# Substitutions in a minibinder against a PqqD family chaperone

The target was the HPr-rel-A system PqqD family peptide chaperone from Sphaerotilaceae.

Target sequence: MIHWRLGGLTSLHWQHFDGDWVIYDDGSGQTLAADPVIAGALMALESGCSTLADIEAQVRRDLQIDADGDLNERLADGLAFLSQIGLIEAGAE

Starting binder: SLPFVQLAQGVPRQYEIKSEEDINKRVEELVKTYNLSEEQAEVALNSTKEYLEKSKKGEKVILVFVLKDGVLHPVWIPL

This is the structural model for those sequences.
Amino acid sequence: MIHWRLGGLTSLHWQHFDGDWVIYDDGSGQTLAADPVIAGALMALESGCSTLADIEAQVRRDLQIDADGDLNERLADGLAFLSQIGLIEAGAE
Amino acid sequence: SLPFVQLAQGVPRQYEIKSEEDINKRVEELVKTYNLSEEQAEVALNSTKEYLEKSKKGEKVILVFVLKDGVLHPVWIPL
């Protein structure tokens, strides 16, 4: 079980755009375009969620998503990408 | 909207855009990166000129470009 956390230098600035988010990380200098699901995942991490299950539950609550069979896989793929670019990291169990 | 996250491209944060030459170089990079049309390149040029003017006035913003449905959108992120 992976325990995700924001990278130690990650510091996010947010701008809503056309139903999505554009996000600047001051720590890395990277910018992202993210849909509400991935943006919600980053917000869940900021609030203290660490596992895919907890992040998914928080995103479902925040976005009022009851019946999206692909949400778990979308979140897993999104978290892996965020880790690949260094915005989040896997911690010790 | 996208169901996933991706890196977005924009203008370097604070110091690399100081002159028209810097603007032209950055726009050429954006054209190559996004394979921009002439119309899209005009948007990039005008927005990057605006970024230089904002920077000279001391505004703290990041300029990012989002390509959506064939249209290049400048997006300003306050710092």

All structures and binding outcomes here were computed, not measured.

## Trial 1

The binder received Leu7→Ile, Arg13→Glu and Ile62→Leu. Leu7 had rested against target Gln30 and Ile62 against Tyr24, while Arg13 had no steady partner. Benchmarked against the starting design, the variant ranked about equally for predicted binding and was not kept. Ile7 met target Phe81, Leu62 retained Tyr24 and Glu13 stayed free. Exchanging these aliphatic isomers apparently cost little.

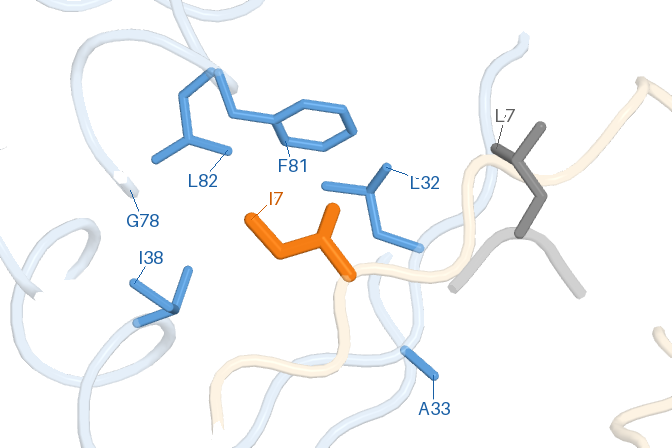
Leu7→Ile near target Leu32, Ile38 and Phe81, with the old side chain gray, the new one orange and target residues blue. Dashes in these pictures mark polar contacts in a single prediction; some don't hold up in repeat predictions, and the text doesn't count them.

## Trial 2

Pro3→Asp was paired with Leu7→Ile. Pro3 had grazed target Asp35 and Arg74, and Leu7 had touched Gln30. In silico, affinity was on par with the starting design, which remained the working design. The binder shifted, leaving Asp3 brushing target Ala33 and Ile7 without a steady partner, so neither original contact seemed essential.

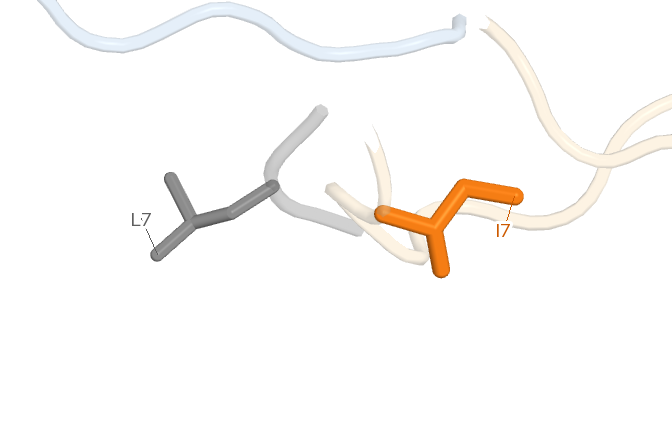
Leu7→Ile, with no target residue close enough to draw.

## Trial 3

Val5→Leu, Val64→Glu and Val75→Tyr replaced three strand valines. On the target, Val5 had touched Ile38 and Phe81, Val64 Thr31, and Val75 Gln15, Phe17 and Val22. The variant was predicted to bind far less favorably than the working design. No reliable pose emerged. A buried carboxylate or crowding by the larger side chains could have been responsible.

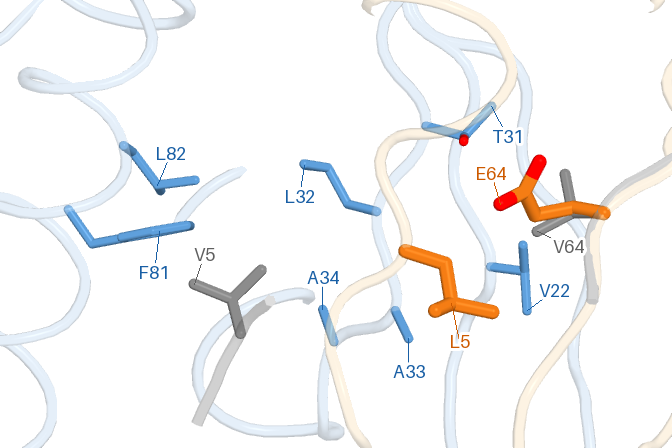
Val5→Leu and Val64→Glu overlaid on the earlier pose, near target Val22, Thr31 and Phe81.

## Trial 4

Next came Leu2→Val, Ala8→Ser and Leu79→Gln. Leu2 had skimmed target Asp35, Ala8 had touched Leu32 and shared a backbone hydrogen bond with Thr31, and Leu79 had covered His13 and Tyr24. The predicted hold stayed about as it was, and the working design stood. All three new residues made only glancing contacts, but binder Ile62 gained target His13, perhaps compensating.

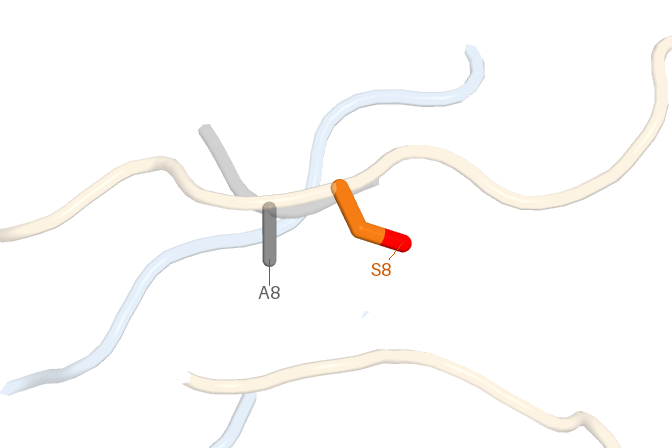
Ala8→Ser, with no target residue within drawing range.

## Trial 5

This trial combined Trp76→Ile, Ile77→Phe and Leu79→Gln. Trp76 had brushed target Gln15, Ile77 had nestled among His13, Gln15, Val22 and Tyr24, and Leu79 had touched His13 and Tyr24. Put simply, the binder was predicted to stick far less tightly. Its placement was uncertain. Since Gln79 had been tolerated in trial 4, suspicion fell on an oversized ring at 77 or the loss of Trp76.

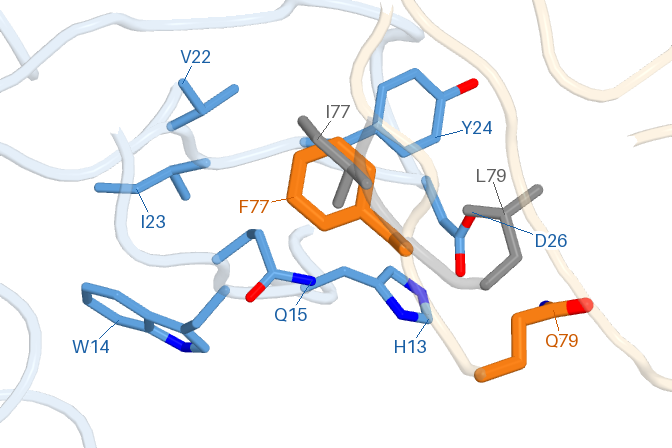
Ile77→Phe and Leu79→Gln near target His13, Gln15, Val22 and Tyr24.

## Trial 6

Ile17→Leu, in a loop, accompanied Arg26→His, in the first helix. Neither original residue had steadily touched the target. Predicted binding came out better, and this became the working design. The new residues also stayed off the interface, but binder Ala8 settled against target Thr31 and binder Arg13 hydrogen-bonded to target Tyr24. Any benefit was probably indirect.

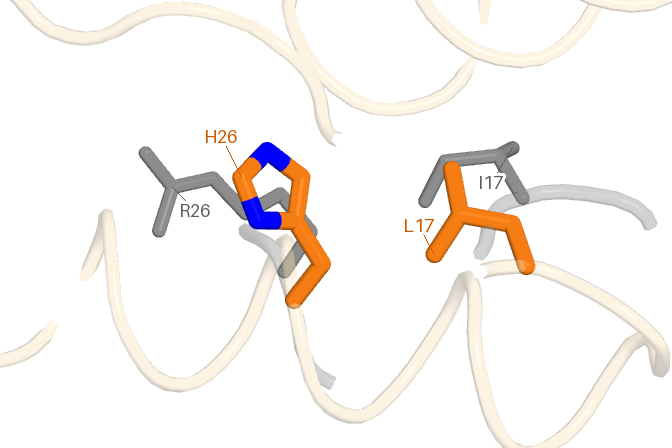
Ile17→Leu and Arg26→His, with no target residue near enough to show.

## Trial 7

The substitutions were Leu2→Gln, Ile62→Phe and Ile77→Thr. Leu2 had been free, Ile62 had touched target Tyr24, and Ile77 had reached His13, Trp14, Gln15, Val22 and Tyr24. Against the working design, the variant ranked far lower for predicted binding. Gln2 stayed free and Phe62 added target Thr31, but Thr77 kept only His13 and Gln15. Binder Val66 also lost target Val22, and Val75 lost Gln15. The smaller, polar threonine may have underfilled its site.

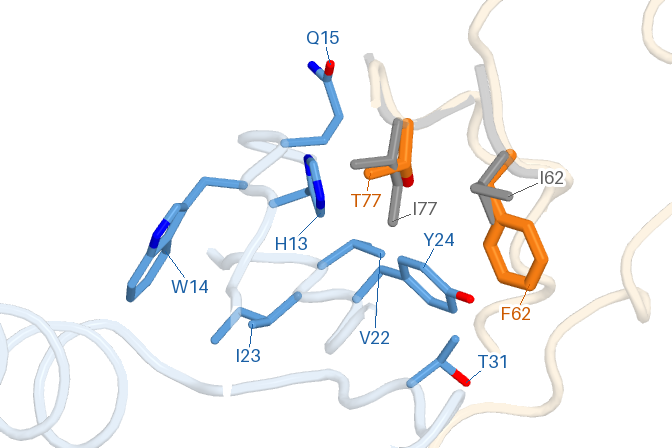
Ile77→Thr and Ile62→Phe near target His13, Gln15, Tyr24 and Thr31.

## Trial 8

Leu7→Phe came with Val64→Arg and Ile77→Arg. Leu7 had lightly touched target Gln30, Thr31, Leu32 and Ile85, Val64 had lain against Val22 and Thr31, and Ile77 had occupied the patch around Val22 and Tyr24. Computed affinity declined steeply. The complex could not be modelled reliably, plausibly because two long, charged side chains replaced closely packed nonpolar ones.

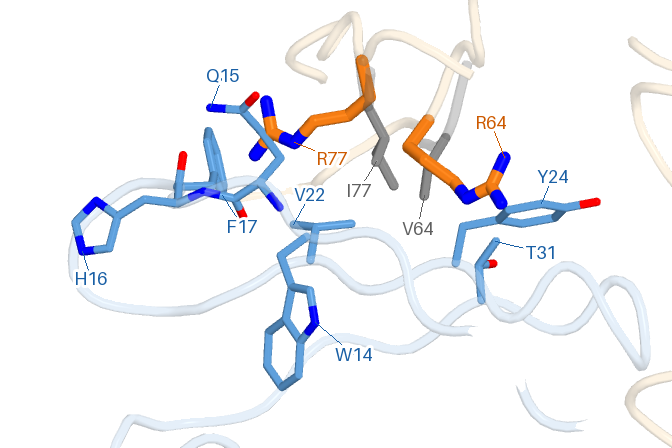
Ile77→Arg and Val64→Arg overlaid on the earlier pose, near target Gln15, Val22, Tyr24 and Thr31.

## Trial 9

This variant carried Pro3→Lys, Gln6→Leu and Gln40→Ser. Pro3 had leaned on target Arg74, Gln6 had shared a backbone hydrogen bond with Ala33, and Gln40, in the second helix, had no steady partner. The variant was predicted to bind more favorably and became the working design.

None of the new residues held a steady contact. The binder shifted: its Val5 left target Ile38 and gained Thr31, while its Phe4 lost Asp35, backbone hydrogen bond included. These contacts did not explain the gain, and no single substitution could be credited.

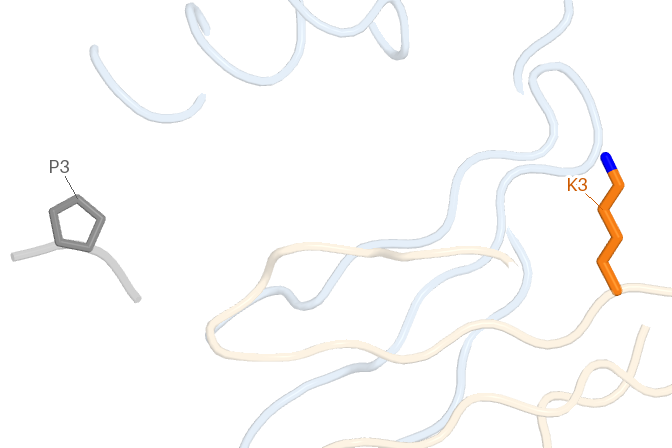
Pro3→Lys, with no target residue close enough to draw.

## Trial 10

Val64→Thr, Val66→Tyr and Lys68→Asn all fell on the third strand. Val64 had touched target Val22 and Thr31, Val66 had touched Phe17, and Lys68 had formed a salt bridge with Asp18. The modelled hold became much looser. Tyr66 kept Phe17 and binder Leu7 gained target Val22, but Thr64 and Asn68 only grazed their partners. Losing both nonpolar packing and the charge pair probably hurt.

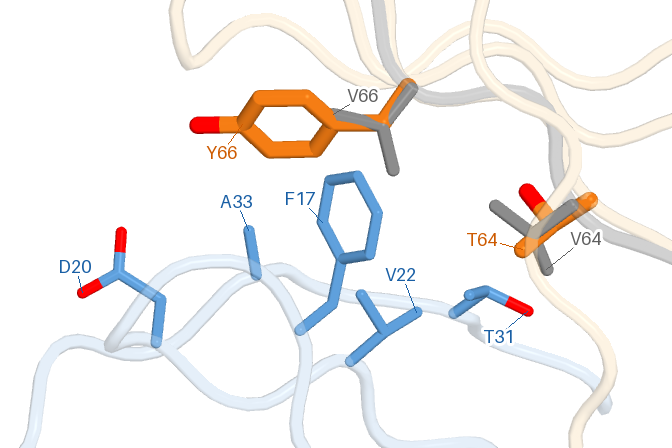
Val66→Tyr and Val64→Thr near target Phe17, Val22 and Thr31.

## Trial 11

Ser1→Met, Leu7→Phe and Trp76→Phe were tried together. Ser1 had been free, Leu7 had rested on target Thr31, and Trp76 had skimmed Gln15. The binder was expected to stick much less tightly. Met1 brushed target Tyr24, Phe76 still skimmed Gln15, and Phe7 spread across Thr31, Leu32 and Ala33. Binder Lys3 gained target Tyr24 and Gly29, but Lys68 lost its packing against Asp18. The ring at 7 may have disturbed how the binder sat.

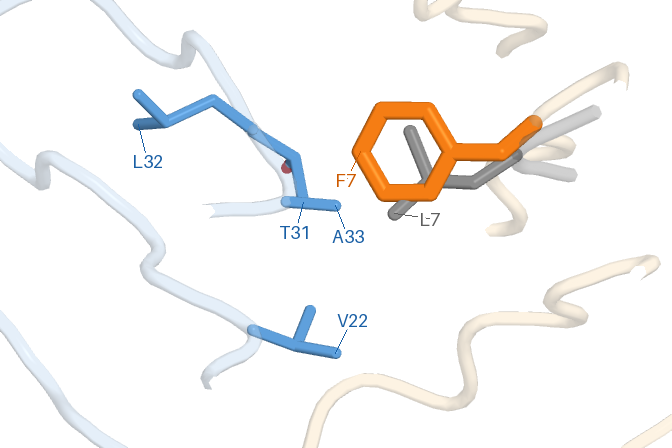
Leu7→Phe near target Val22, Thr31, Leu32 and Ala33.

## Trial 12

Lys68→Arg was paired with Pro78→Thr. Lys68 had lain against target Asp18 in a salt bridge, and Pro78 had lightly touched His13, Trp14 and Gln15. Predicted binding was far worse than the working design's. Arg68 met target Phe17 and bridged both Asp18 and Asp20, while Thr78 only grazed His13. The extra salt bridge did not suffice, and losing proline's backbone restraint may have mattered.

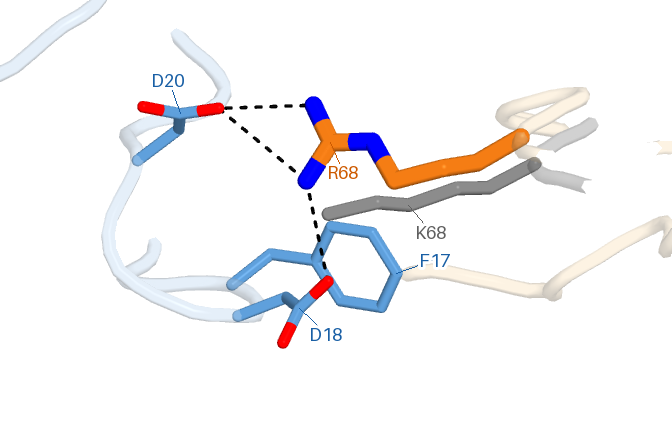
Lys68→Arg near target Phe17, Asp18 and Asp20.

## Trial 13

The binder received Lys68→Gln, Trp76→Leu and Leu79→Pro. Their predecessors had respectively bridged target Asp18, brushed Gln15, and covered His13 and Tyr24. This variant ranked far below the working design for predicted binding. No dependable pose was found. Losing the charge pair while altering the fourth strand and terminus could explain that.

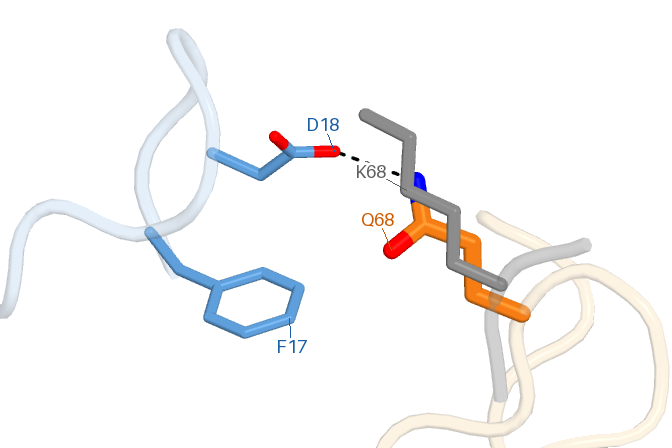
Lys68→Gln near target Phe17 and Asp18.

## Trial 14

Pro12→Thr and Gln14→Arg accompanied Ile77→Leu. Pro12 had grazed target Thr31 and Gln14 had grazed Gly29, while Ile77 had sat among His13, Gln15, Val22 and Tyr24. In silico, affinity fell sharply.

The binder shifted, with Thr12 and Arg14 out of steady contact and Leu77 trading target Tyr24 for Trp14 and Ile23. Binder Leu6 gained target Thr31, Leu32 and Ala33, but Val5 lost Thr31 and Leu79 lost Tyr24. Isoleucine's branching may matter at 77, though the other substitutions clouded that inference.

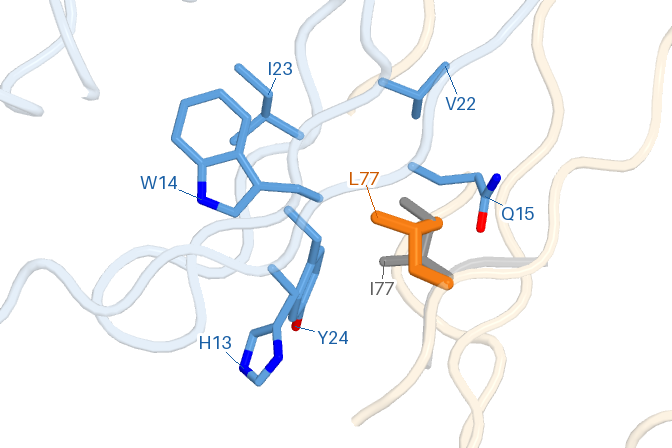
Ile77→Leu near target His13, Trp14, Gln15, Val22, Ile23 and Tyr24.

## Trial 15

Val66→Tyr was combined with Leu79→Ala. Val66 had touched target Phe17, and Leu79 had touched His13 and Tyr24. The simulated complex was far less favorable. Tyr66 added target Val22, Ala33 and a hydrogen bond to Asp20, and binder Lys68 and Pro78 gained polar contacts, but Ala79 merely brushed target His13. Uncovering Tyr24, or tyrosine's bulk as in trial 10, may have outweighed those gains.

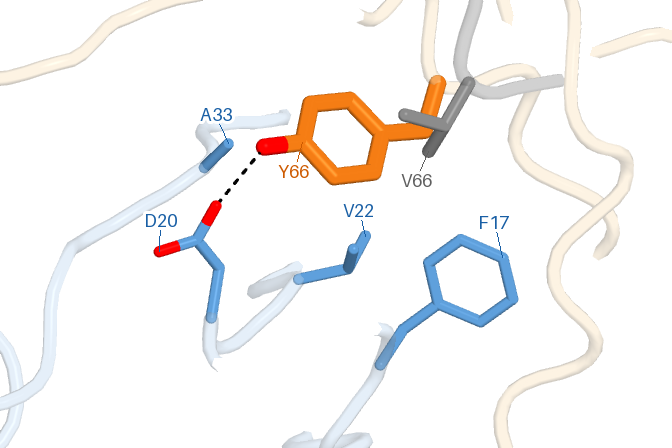
Val66→Tyr near target Phe17, Asp20, Val22 and Ala33.

## Trial 16

Leu7→Phe was joined by Leu79→Glu. Leu7 had rested on target Thr31, and Leu79 on His13 and Tyr24. The pair left the predicted hold far looser. Phe7 again spanned target Thr31, Leu32 and Ala33, while Glu79 only skimmed His13. Binder Lys3 gained target Tyr24, and Lys68 lost its packing against Asp18. The echo of trial 11 suggested the phenylalanine, although charge at 79 may have contributed.

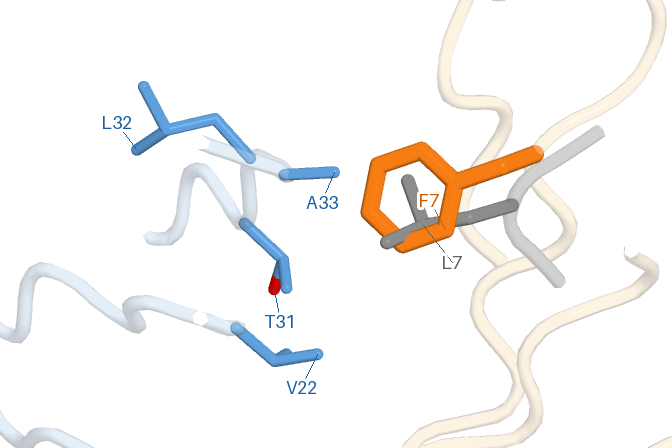
Leu7→Phe beside target Thr31, Leu32 and Ala33.

## Trial 17

Leu7→Phe was paired with Val71→Lys. Leu7 had touched target Thr31, and Val71 had no steady partner. The binder was predicted to stick far less tightly. Phe7 reached target Thr31, Leu32 and Ala33, while Lys71 stayed free. Phe7 was the likelier cause, since every variant carrying it fared poorly, though its added contacts did not show why.

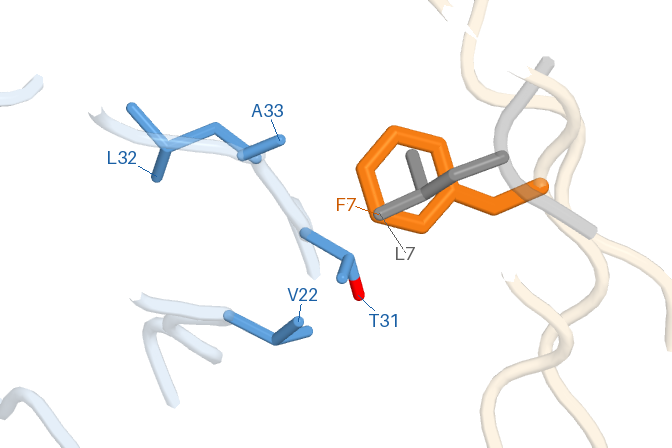
Leu7→Phe with target Val22, Thr31, Leu32 and Ala33.

## What this target wants from a binder

The best design came from trial 9 and carried Pro3→Lys, Gln6→Leu, Ile17→Leu, Arg26→His and Gln40→Ser. Its predicted binding was far better than the starting design's, with a confidently modelled interface.

Final binder: SLKFVLLAQGVPRQYELKSEEDINKHVEELVKTYNLSEESAEVALNSTKEYLEKSKKGEKVILVFVLKDGVLHPVWIPL

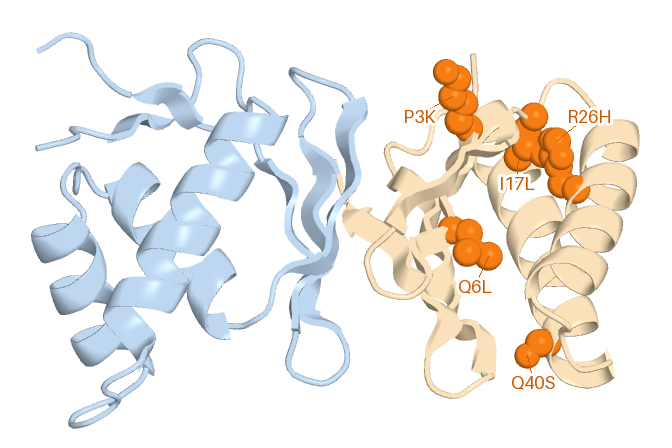
The final complex, with the target pale blue, the binder pale orange and side chains that differ from the start as orange spheres.

The predictions favored compact aliphatic side chains laid across the target's strands. Binder Val5 and Leu7 met target Thr31, Val64 met Val22 and Thr31, and Val66 and Val75 joined His73 around target Phe17. Binder Ile77 filled the patch formed by target His13, Gln15, Val22 and Tyr24, flanked by Ile62 and Leu79 on that tyrosine. At the edge, binder Lys68 paired with target Asp18.

The predictions argued against aromatic rings at binder positions 7 and 66, polar or charged residues at 64, and replacing Ile77, Lys68 or Trp76. Leu79 tolerated glutamine early, but later replacements fared poorly. Every substitution was tested in combination, so these preferences remain inferences. Extra contacts alone were a poor guide: both predicted gains came from preserving the central contact residues and changing positions that ended up off the interface.